The target was ribonuclease VapC: MAVLIDTSILIAYERGQLDIATHVVGREAEGFSLSVISASELLHGVQRAADAAIQARRLAFVEAILARFPVLEIDLEVTRTHAILWSNLAQRGEMIGVHDSWIAATCIAHGLTLVTANIREFDRVPGLQLENWSRP

The starting antibody Fv, with its heavy chain (HC) and light chain (LC) each numbered sequentially, was: VH: QVQLQQPGAEVVKPGASVRLSCKASGYTFTTYDLNWVKQRPGQGLEWIGNILTLYGLTNHNEKFKSKATLTADTSSSTAYMQLSSLTSDDSAVYYCARDRPSQRAMAYWGQGTTLTVSS VL: DVQMTQSPASLSVSVGETVTITCRASENIYDNLAWYQQKQGKSPQLLVYAASKLAAGVPSRFSGSGSGTQYSLKINSLQSEDFGSYYCQHYGTRTLTFGSGTKLEIK

This is the structural model for those sequences.
Amino acid sequence: MAVLIDTSILIAYERGQLDIATHVVGREAEGFSLSVISASELLHGVQRAADAAIQARRLAFVEAILARFPVLEIDLEVTRTHAILWSNLAQRGEMIGVHDSWIAATCIAHGLTLVTANIREFDRVPGLQLENWSRP
Amino acid sequence: QVQLQQPGAEVVKPGASVRLSCKASGYTFTTYDLNWVKQRPGQGLEWIGNILTLYGLTNHNEKFKSKATLTADTSSSTAYMQLSSLTSDDSAVYYCARDRPSQRAMAYWGQGTTLTVSS
Amino acid sequence: DVQMTQSPASLSVSVGETVTITCRASENIYDNLAWYQQKQGKSPQLLVYAASKLAAGVPSRFSGSGSGTQYSLKINSLQSEDFGSYYCQHYGTRTLTFGSGTKLEIK
């Protein structure tokens, strides 16, 4: 397991702005995963849909994603890493979003590279390797 | 300015252990990872491993996982690599190197420690 | 693990010539590639990161390019201080891998 895909990438994929398959071909042995935090964010997006047709479409997409990729849970090892990370960012006055801090801690604890569209937020996180699948 | 200070040379006997040091200055020690790199005479660069200094977590080249132990002392801003069961194959220059933000490219290098394993 | 194939192993060239050194990865590395210069008896120095971004203080005659599995370092109008060894390095996974190196010698 080498890569963790952030919610921002999955949203871009849903919108047709990115094709995940083009980035996975040739890297199948590395492995790709999601954080349980990203799963939660996607499922919340289903619940916030403006009408039933939109909700059904989002649910179908989200369930397909959750079936396709392993979802990494937050265990004690991730939790210990998060406590250190959070305290460091707080002491520097450089806080990031709560959800993003858990995604970062998951990557750091498991030695994963984070793929995200939100480079600026994650760039200040010590020990985090980023990969940008950005498109023009 | 960013500096990584390493002893110039170490001479040790076969079968012994040695602990190499890398003292960092000019930046906040816990913000960046530190890497260790081996270079035998006339040969290329080999990555040994790194330490994520904030967390104390380590990653190793599998070749060196049983040979090298990586640690850090945040109070002294010093990283250490202990090499065990030394043989003549361990005679090399050993560099420490600091990464860039969000990239594991090695932007700053120590001067290297020349380790000689000799009877 | 990602395997890096660097070529050529050595070059003998004159000042003023243009040089290209290549690295091929065993899989797509998403521009997670660095280039280093090492002069004899000295520590390596970072030239390029993210495949194409010049490190601070590196002369513009150096350029990195490529994508996917194929990457290159180009040195335009070679100068006497450019002789030495050059290494590519992949850094996109938990472990890091150097290429075997290219020795650039004066003709």
């Amino acid at each position: 397991m080498a890569v963790l895909i952030d919610t921002s990438i999955l949203i871009a994929y849903e919108r047709g702005q990115l094709d995940i398959a083009t980035h996975v071909v040739g890297r199948e042995a590395e492995g790709f995963s999601l954080s349980v935090i990203s799963a939660s964010e996607l499922l919340h997006g289903v619940q916030r849909a403006a009408d039933a047709a939109i909700q059904a479409r989002r649910l179908a997409f989200v369930e397909a994603i959750l079936a396709r990729f392993p979802v990494l849970e937050i265990d004690l090892e991730v939790t210990r890493t998060h406590a250190i990370l959070w305290s460091n960012l707080a002491q520097r006055g450089e806080m990031i979003g709560v959800h993003d801090s858990w995604i970062a801690a998951t990557c750091i604890a498991h030695g994963l590279t984070l793929v995200t569209a939100n480079i600026r937020e994650f760039d200040r996180v010590p020990g985090l390797q980023l990969e940008n699948w950005s498109r023009p | 300015q960013v500096q990584l200070q390493q002893p110039g040379a170490e001479v040790v006997k076969p079968g012994a252990s040695v602990r190499l040091s890398c003292k960092a200055s000019g930046y906040t020690f816990t913000t960046y990872d530190l890497n260790w790199v081996k270079q035998r005479p006339g040969q290329g660069l080999e990555w040994i491993g790194n330490i994520l200094t904030l967390y104390g977590l380590t990653n190793h080249n599998e070749k060196f996982k049983s040979k090298a132990t990586l640690t850090a002392d945040t109070s002294s801003s010093t990283a250490y690599m202990q090499l065990s069961s030394l043989t003549s194959d361990d005679s090399a220059v050993y560099y420490c190197a600091r990464d860039r933000p969000s990239q594991r490219a090695m932007a700053y290098w120590g001067q290297g420690t020349t380790l000689t394993v000799s009877s | 693990d990602v395997q890096m194939t660097q070529s050529p192993a050595s070059l003998s060239v004159s000042v003023g010539e243009t040089v290209t050194i290549t690295c091929r990865a065993s899989e797509n590395i998403y521009d997670n590639l660095a280039w280093y210069q090492q002069k004899q008896g000295k520590s390596p120095q970072l030239l390029v990161y993210a495949a194409s971004k010049l490190a601070a203080g590196v002369p513009s005659r150096f350029s990195g390019s490529g994508s996917g599995t194929q990457y290159s370092l180009k040195i335009n109008s070679l100068q006497s201080e450019d002789f030495g060894s050059y290494y590519c390095q992949h850094y996109g996974t938990r472990t890091l891998t150097f290429g075997s190196g290219t020795k650039l010698e004066i003709k």

All structures and binding outcomes here were predicted from modeled interfaces, not measured.

## Candidate 1

Of the two, the starting design and the variant with HC Leu57→Ile, Pro101→Lys and Ser102→His, the better predicted binder was the variant. HC Pro101 had made no steady contact, whereas lysine formed a salt bridge with target Asp123 and hydrogen-bonded to its backbone. HC His102 kept serine's bonds to target Asp123 and Leu130 and added bonds to the backbones of Asp123 and Leu128. HC Ile57 only grazed target Ile108, where leucine had packed, so the polar additions probably mattered more, though none was tested alone. All three were carried forward into the reference, the best design so far.

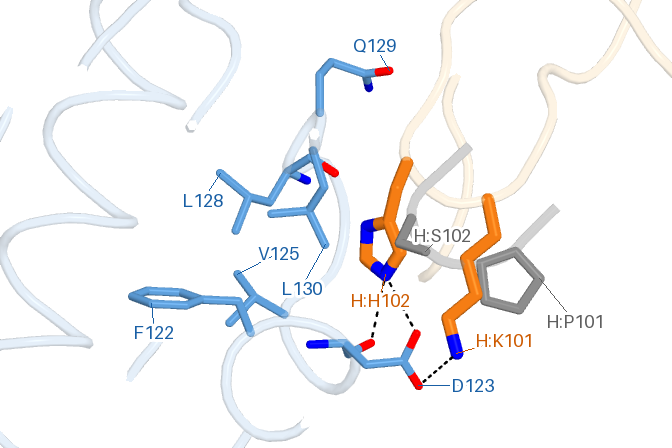
HC Ser102→His and Pro101→Lys near target Asp123, Leu128 and Leu130, with old side chains gray, new ones orange and target residues blue. Here and below, any dashes link polar atoms that lie close in one sampled model; the text counts only contacts that most of the models share.

## Candidate 2

As for HC Asp33→Tyr, Leu52→Arg and Lys101→Leu, predicted binding ended up far worse. No reliable pose emerged, so the new contacts were unknown. Leucine could not have kept the salt bridge to target Asp123, and the larger HC residues 33 and 52 may have crowded the area around target Gly127.

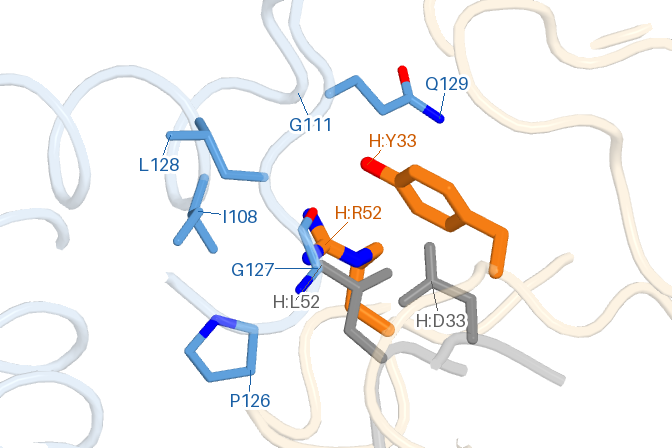
HC Leu52→Arg and Asp33→Tyr, with target Ile108, Gly127 and Gln129.

## Candidate 3

Bottom line on LC Arg94→Lys: improved predicted binding. Arginine had hydrogen-bonded to the backbone of target Ala109 and rested against His110 and Gly111. Lysine kept only the Gly111 contact, while HC Ile57 settled onto target Ile108. The smaller side chain may have allowed a better fit nearby, but its own contacts did not explain the gain. The replacement was kept.

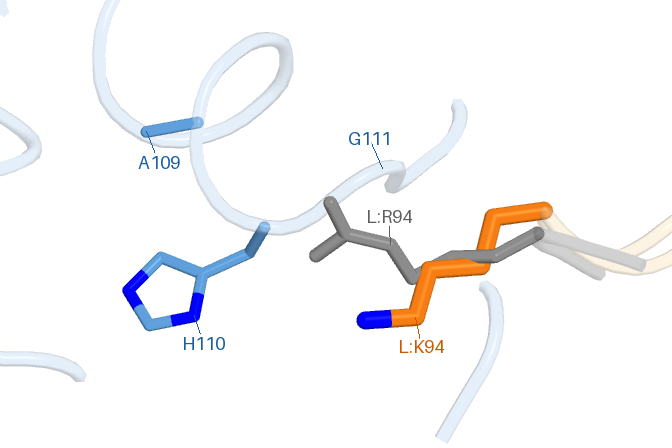
LC Arg94→Lys beside target Ala109, His110 and Gly111.

## Candidate 4

The thing to know about HC Asp99→Thr with LC Tyr30→Met and Gly92→Phe is that they strengthened the modeled interaction. LC Met30 traded tyrosine's contacts with charged target Arg27 and Glu30 for Phe32 and Trp133, aromatic partners well suited to a flexible, nonpolar side chain. LC Phe92 covered target Ala2, Val3 and Arg27, where glycine had offered little, and LC Asn28 also gained contact with Arg27. HC Thr99 made no steady contact. Better nonpolar packing was the likely benefit, though the replacements were not separated. This became the reference.

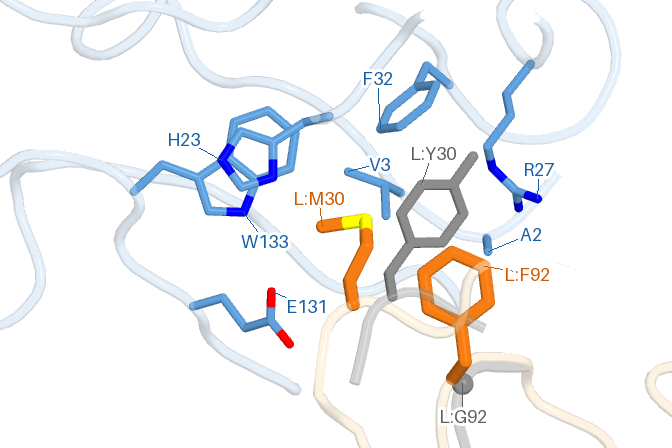
LC Tyr30→Met and Gly92→Phe among target Ala2, Val3, Arg27, Phe32 and Trp133.

## Candidate 5

Quick pass on HC His102→Ser with LC Met30→Tyr and Phe92→Gly: they seemed to hurt predicted binding. All three restored starting residues. HC Ser102 still bonded to target Asp123 but lost histidine's backbone network. LC Tyr30 hydrogen-bonded to target His23 and Arg27 but lacked the Phe32 contact, and LC Gly92 exchanged the ring's packing for backbone bonds to target Thr113 and Gln129. Apparently the new bonds did not repay those losses.

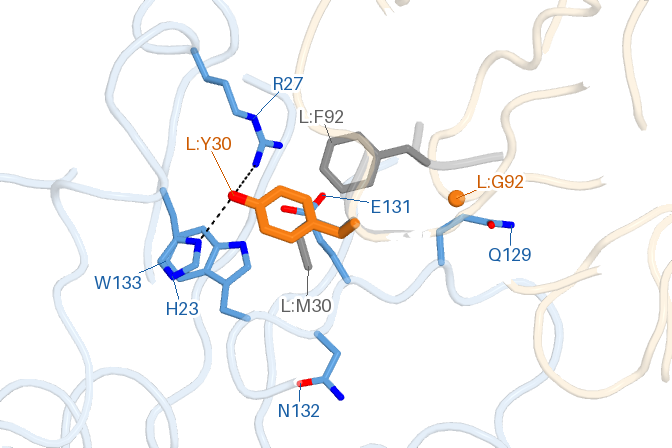
LC Met30→Tyr and Phe92→Gly near target His23, Arg27, Gln129 and Trp133, with the old binder laid onto the new pose.

## Candidate 6

The variant with HC Leu54→Gly, LC Phe92→Arg and LC Thr93→Glu, set against the reference, was a far weaker predicted binder. Glycine gave up leucine's packing against target Ile84, Asn88 and Pro126. LC Arg92 formed salt bridges with target Glu30 and Glu131 but sat near the positive Arg27, and LC Met30 lost its aromatic partners. LC Glu93, like threonine, only brushed target Ala2. Lost packing and charge repulsion plausibly outweighed the salt bridges.

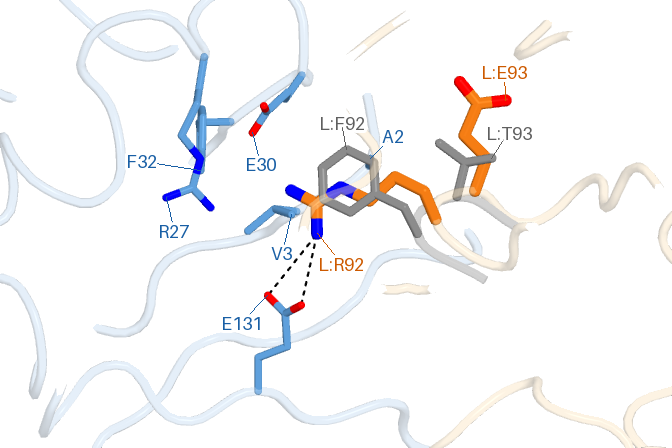
LC Phe92→Arg and Thr93→Glu near target Ala2, Arg27, Glu30 and Glu131.

## Candidate 7

Between the reference and the variant with HC Leu52→Pro, Ile57→Met and Arg104→Ile, the better predicted binder was the reference, by far. HC Ile104 still lay against target Gln129 but lost the hydrogen bonds to it and to the Gly111 backbone. HC Met57 contacted target Thr81 instead of Ile108. HC Pro52 made no steady contact and may have distorted its loop, since HC Tyr55 stopped packing against target Pro126.

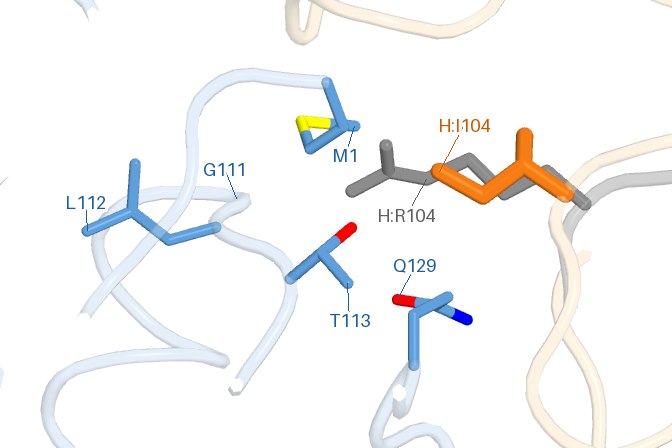
HC Arg104→Ile near target Gly111 and Gln129.

## Candidate 8

As for HC Leu52→Tyr, Tyr55→Arg and Lys101→Val, the antibody was predicted to bind far worse, and it could not be placed with confidence. In the reference, HC Tyr55 lay against target Thr81, Ile84, Leu85, Ile108 and Pro126 and hydrogen-bonded to the Pro126 backbone. Arginine probably suited that largely nonpolar patch poorly, and valine could not form the salt bridge to target Asp123.

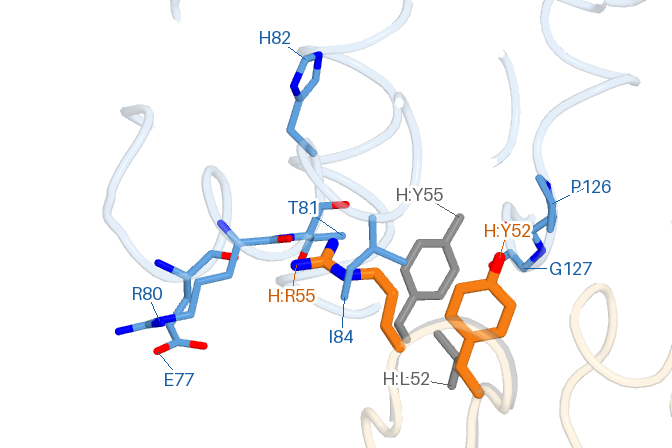
HC Tyr55→Arg and Leu52→Tyr near target Thr81, Ile84 and Pro126, with the variant laid onto the earlier design's pose.

## Candidate 9

Bottom line on HC Leu52→Arg, HC Arg104→Gly and LC Lys94→Ile: much poorer predicted binding. With no trustworthy pose, the cause stayed uncertain. HC Arg104 and LC Lys94 had both reached target Gly111, so replacing them may have loosened that region, while arginine added bulk and charge at HC 52.

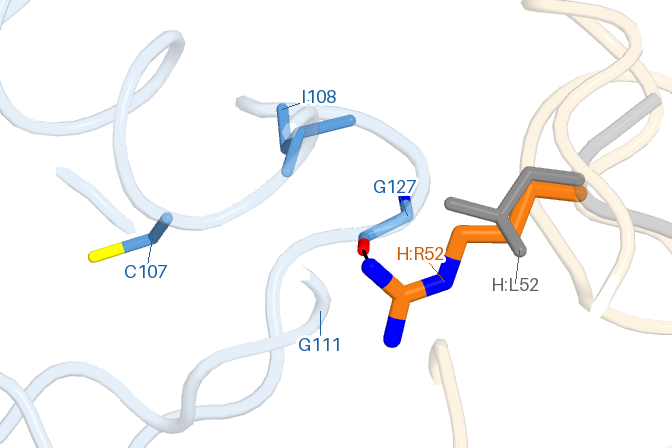
HC Leu52→Arg, with target Ile108, Gly111 and Gly127.

## Candidate 10

The thing to know about HC Arg104→Ser with LC Asn28→Phe and Phe92→Trp is that they greatly weakened the computed interaction. HC Ser104 bonded to target Gln129 but not Gly111, and neighboring HC His102 and Gln103 lost hydrogen bonds too, suggesting that arginine had helped seat the loop. LC Trp92 kept target Ala2 and Val3, but neither it nor LC Phe28 retained the packing against target Arg27.

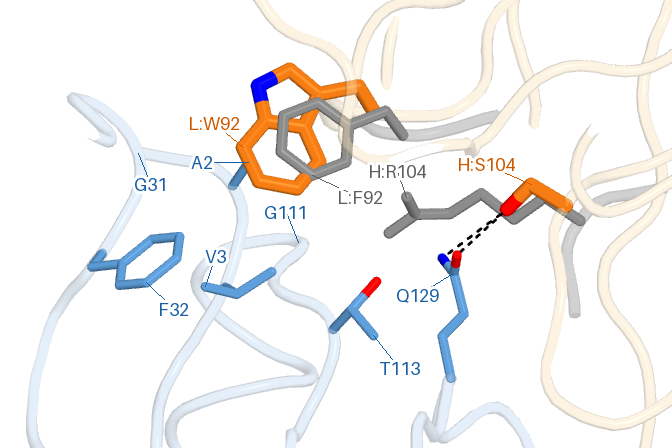
LC Phe92→Trp and HC Arg104→Ser near target Ala2, Val3, Gly111 and Gln129.

## Candidate 11

Quick pass on HC Thr31→Ile, Asp33→Glu and Leu54→Ser: they seemed to hurt predicted binding badly. HC Ile31 gained a backbone hydrogen bond with target Gly127, and HC Glu33 bonded to target Gln129. However, HC Ser54 barely reached target Ile84, Asn88 and Pro126, and HC Arg104 lost its bond to target Gly111. Again, added polar contacts apparently could not replace nonpolar packing.

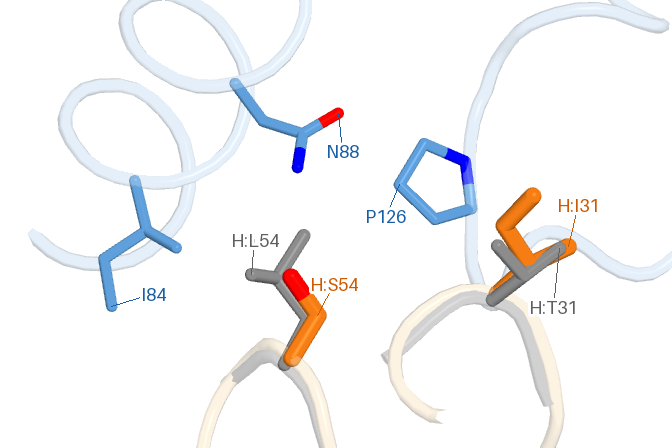
HC Leu54→Ser and Thr31→Ile near target Ile84, Asn88 and Pro126.

## Candidate 12

The HC Leu54→Tyr variant, set against the reference, was a far weaker predicted binder. Tyrosine still packed against target Ile84 and Asn88, and even hydrogen-bonded to Asn88, but lost Pro126. Because this replacement came alone, it showed that the position itself was sensitive. Together with the glycine and serine results, it suggested that leucine's shape fitted this patch in a way that extra bulk could not reproduce.

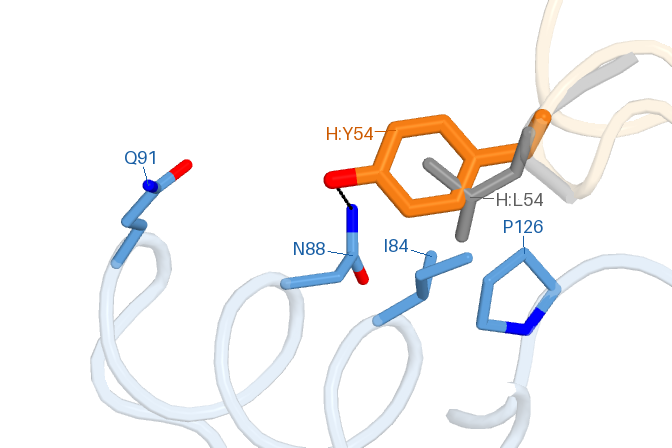
HC Leu54→Tyr beside target Ile84, Asn88 and Pro126.

## Candidate 13

Of the two, the reference and the variant with HC Asp33→Tyr, LC Asn28→Tyr and LC Thr93→Ala, the better predicted binder was the reference. LC Tyr28 packed against target His23 and Phe32 instead of Arg27, while HC 33 and LC 93 remained marginal contacts. Leaving Arg27 may have cost something, but packing was gained elsewhere, so the contacts did not clearly explain the decline.

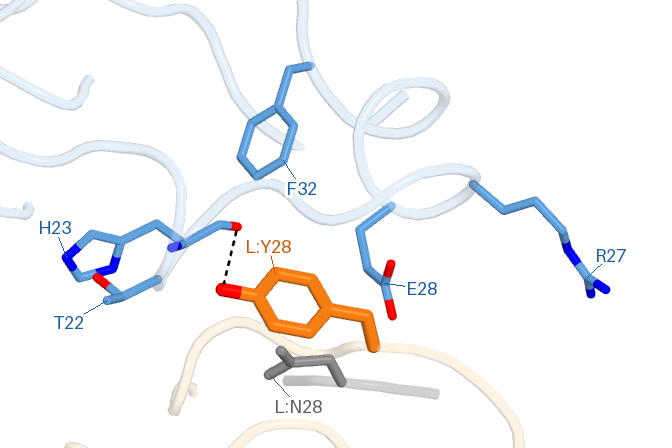
LC Asn28→Tyr near target His23, Arg27 and Phe32.

## Candidate 14

As for HC Leu52→Val, HC Leu54→Asn and LC Phe92→Asp, predicted binding ended up far worse, with no dependable pose to inspect. Polar side chains replaced the nonpolar ones that had covered target Ile84 and Pro126 on one side and Ala2 and Val3 on the other, which probably weakened both patches at once.

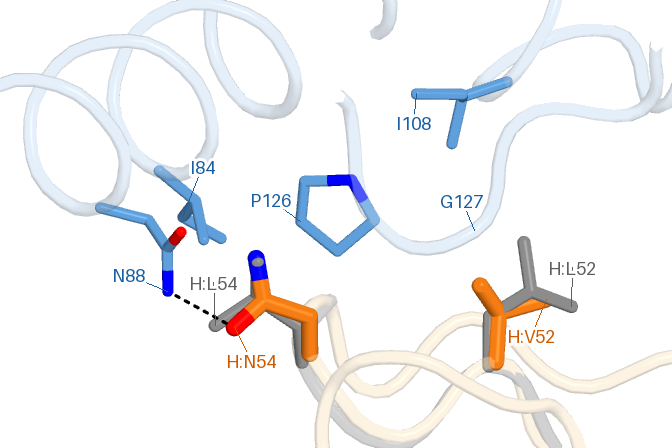
HC Leu54→Asn and Leu52→Val, with target Ile84, Asn88, Ile108 and Pro126.

## The resulting design

Candidate 4 was the overall best, with a confidently modeled interface and far better predicted binding than the start. It carried HC Leu57→Ile, Asp99→Thr, Pro101→Lys and Ser102→His, plus LC Tyr30→Met, Gly92→Phe and Arg94→Lys.

Its sequence was: VH: QVQLQQPGAEVVKPGASVRLSCKASGYTFTTYDLNWVKQRPGQGLEWIGNILTLYGITNHNEKFKSKATLTADTSSSTAYMQLSSLTSDDSAVYYCARTRKHQRAMAYWGQGTTLTVSS VL: DVQMTQSPASLSVSVGETVTITCRASENIMDNLAWYQQKQGKSPQLLVYAASKLAAGVPSRFSGSGSGTQYSLKINSLQSEDFGSYYCQHYFTKTLTFGSGTKLEIK

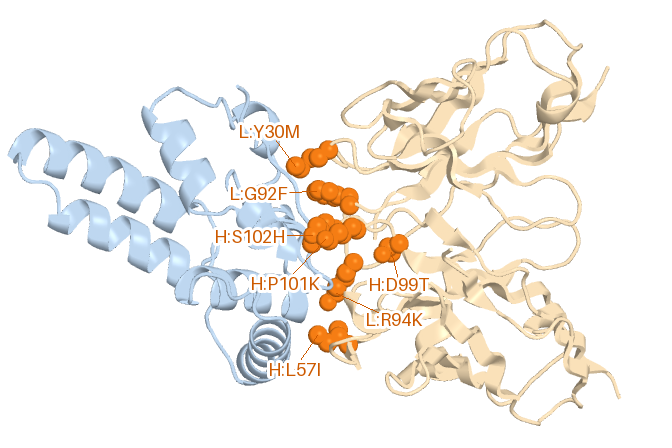
The whole final complex, with the target pale blue, the binder pale orange and side chains that differ from the start as orange spheres.

The predictions favored well-fitted nonpolar side chains in two areas. HC Leu54, Tyr55 and Ile57 covered the target surface around Ile84, Ile108 and Pro126. In the other area, flexible LC Met30 met target Phe32 and Trp133, and aromatic LC Phe92 met target Ala2, Val3 and Arg27.

Along target Asp123 to Leu130, they favored polar partners: a positive HC Lys101 for Asp123, HC His102 for the target backbone, and HC Arg104 reaching both Gln129 and Gly111. At LC 94, beside target Gly111, lysine was preferred to arginine.

They disfavored shrinking or enlarging HC Leu54, putting charge at HC 55 or LC 92, shortening HC Arg104, and trading packing for extra hydrogen bonds or salt bridges. Every candidate that replaced HC Leu52 also fared far worse, despite its light contact with the target. Only HC Leu54→Tyr and LC Arg94→Lys were tested alone, so the other preferences remained inferences from combined replacements.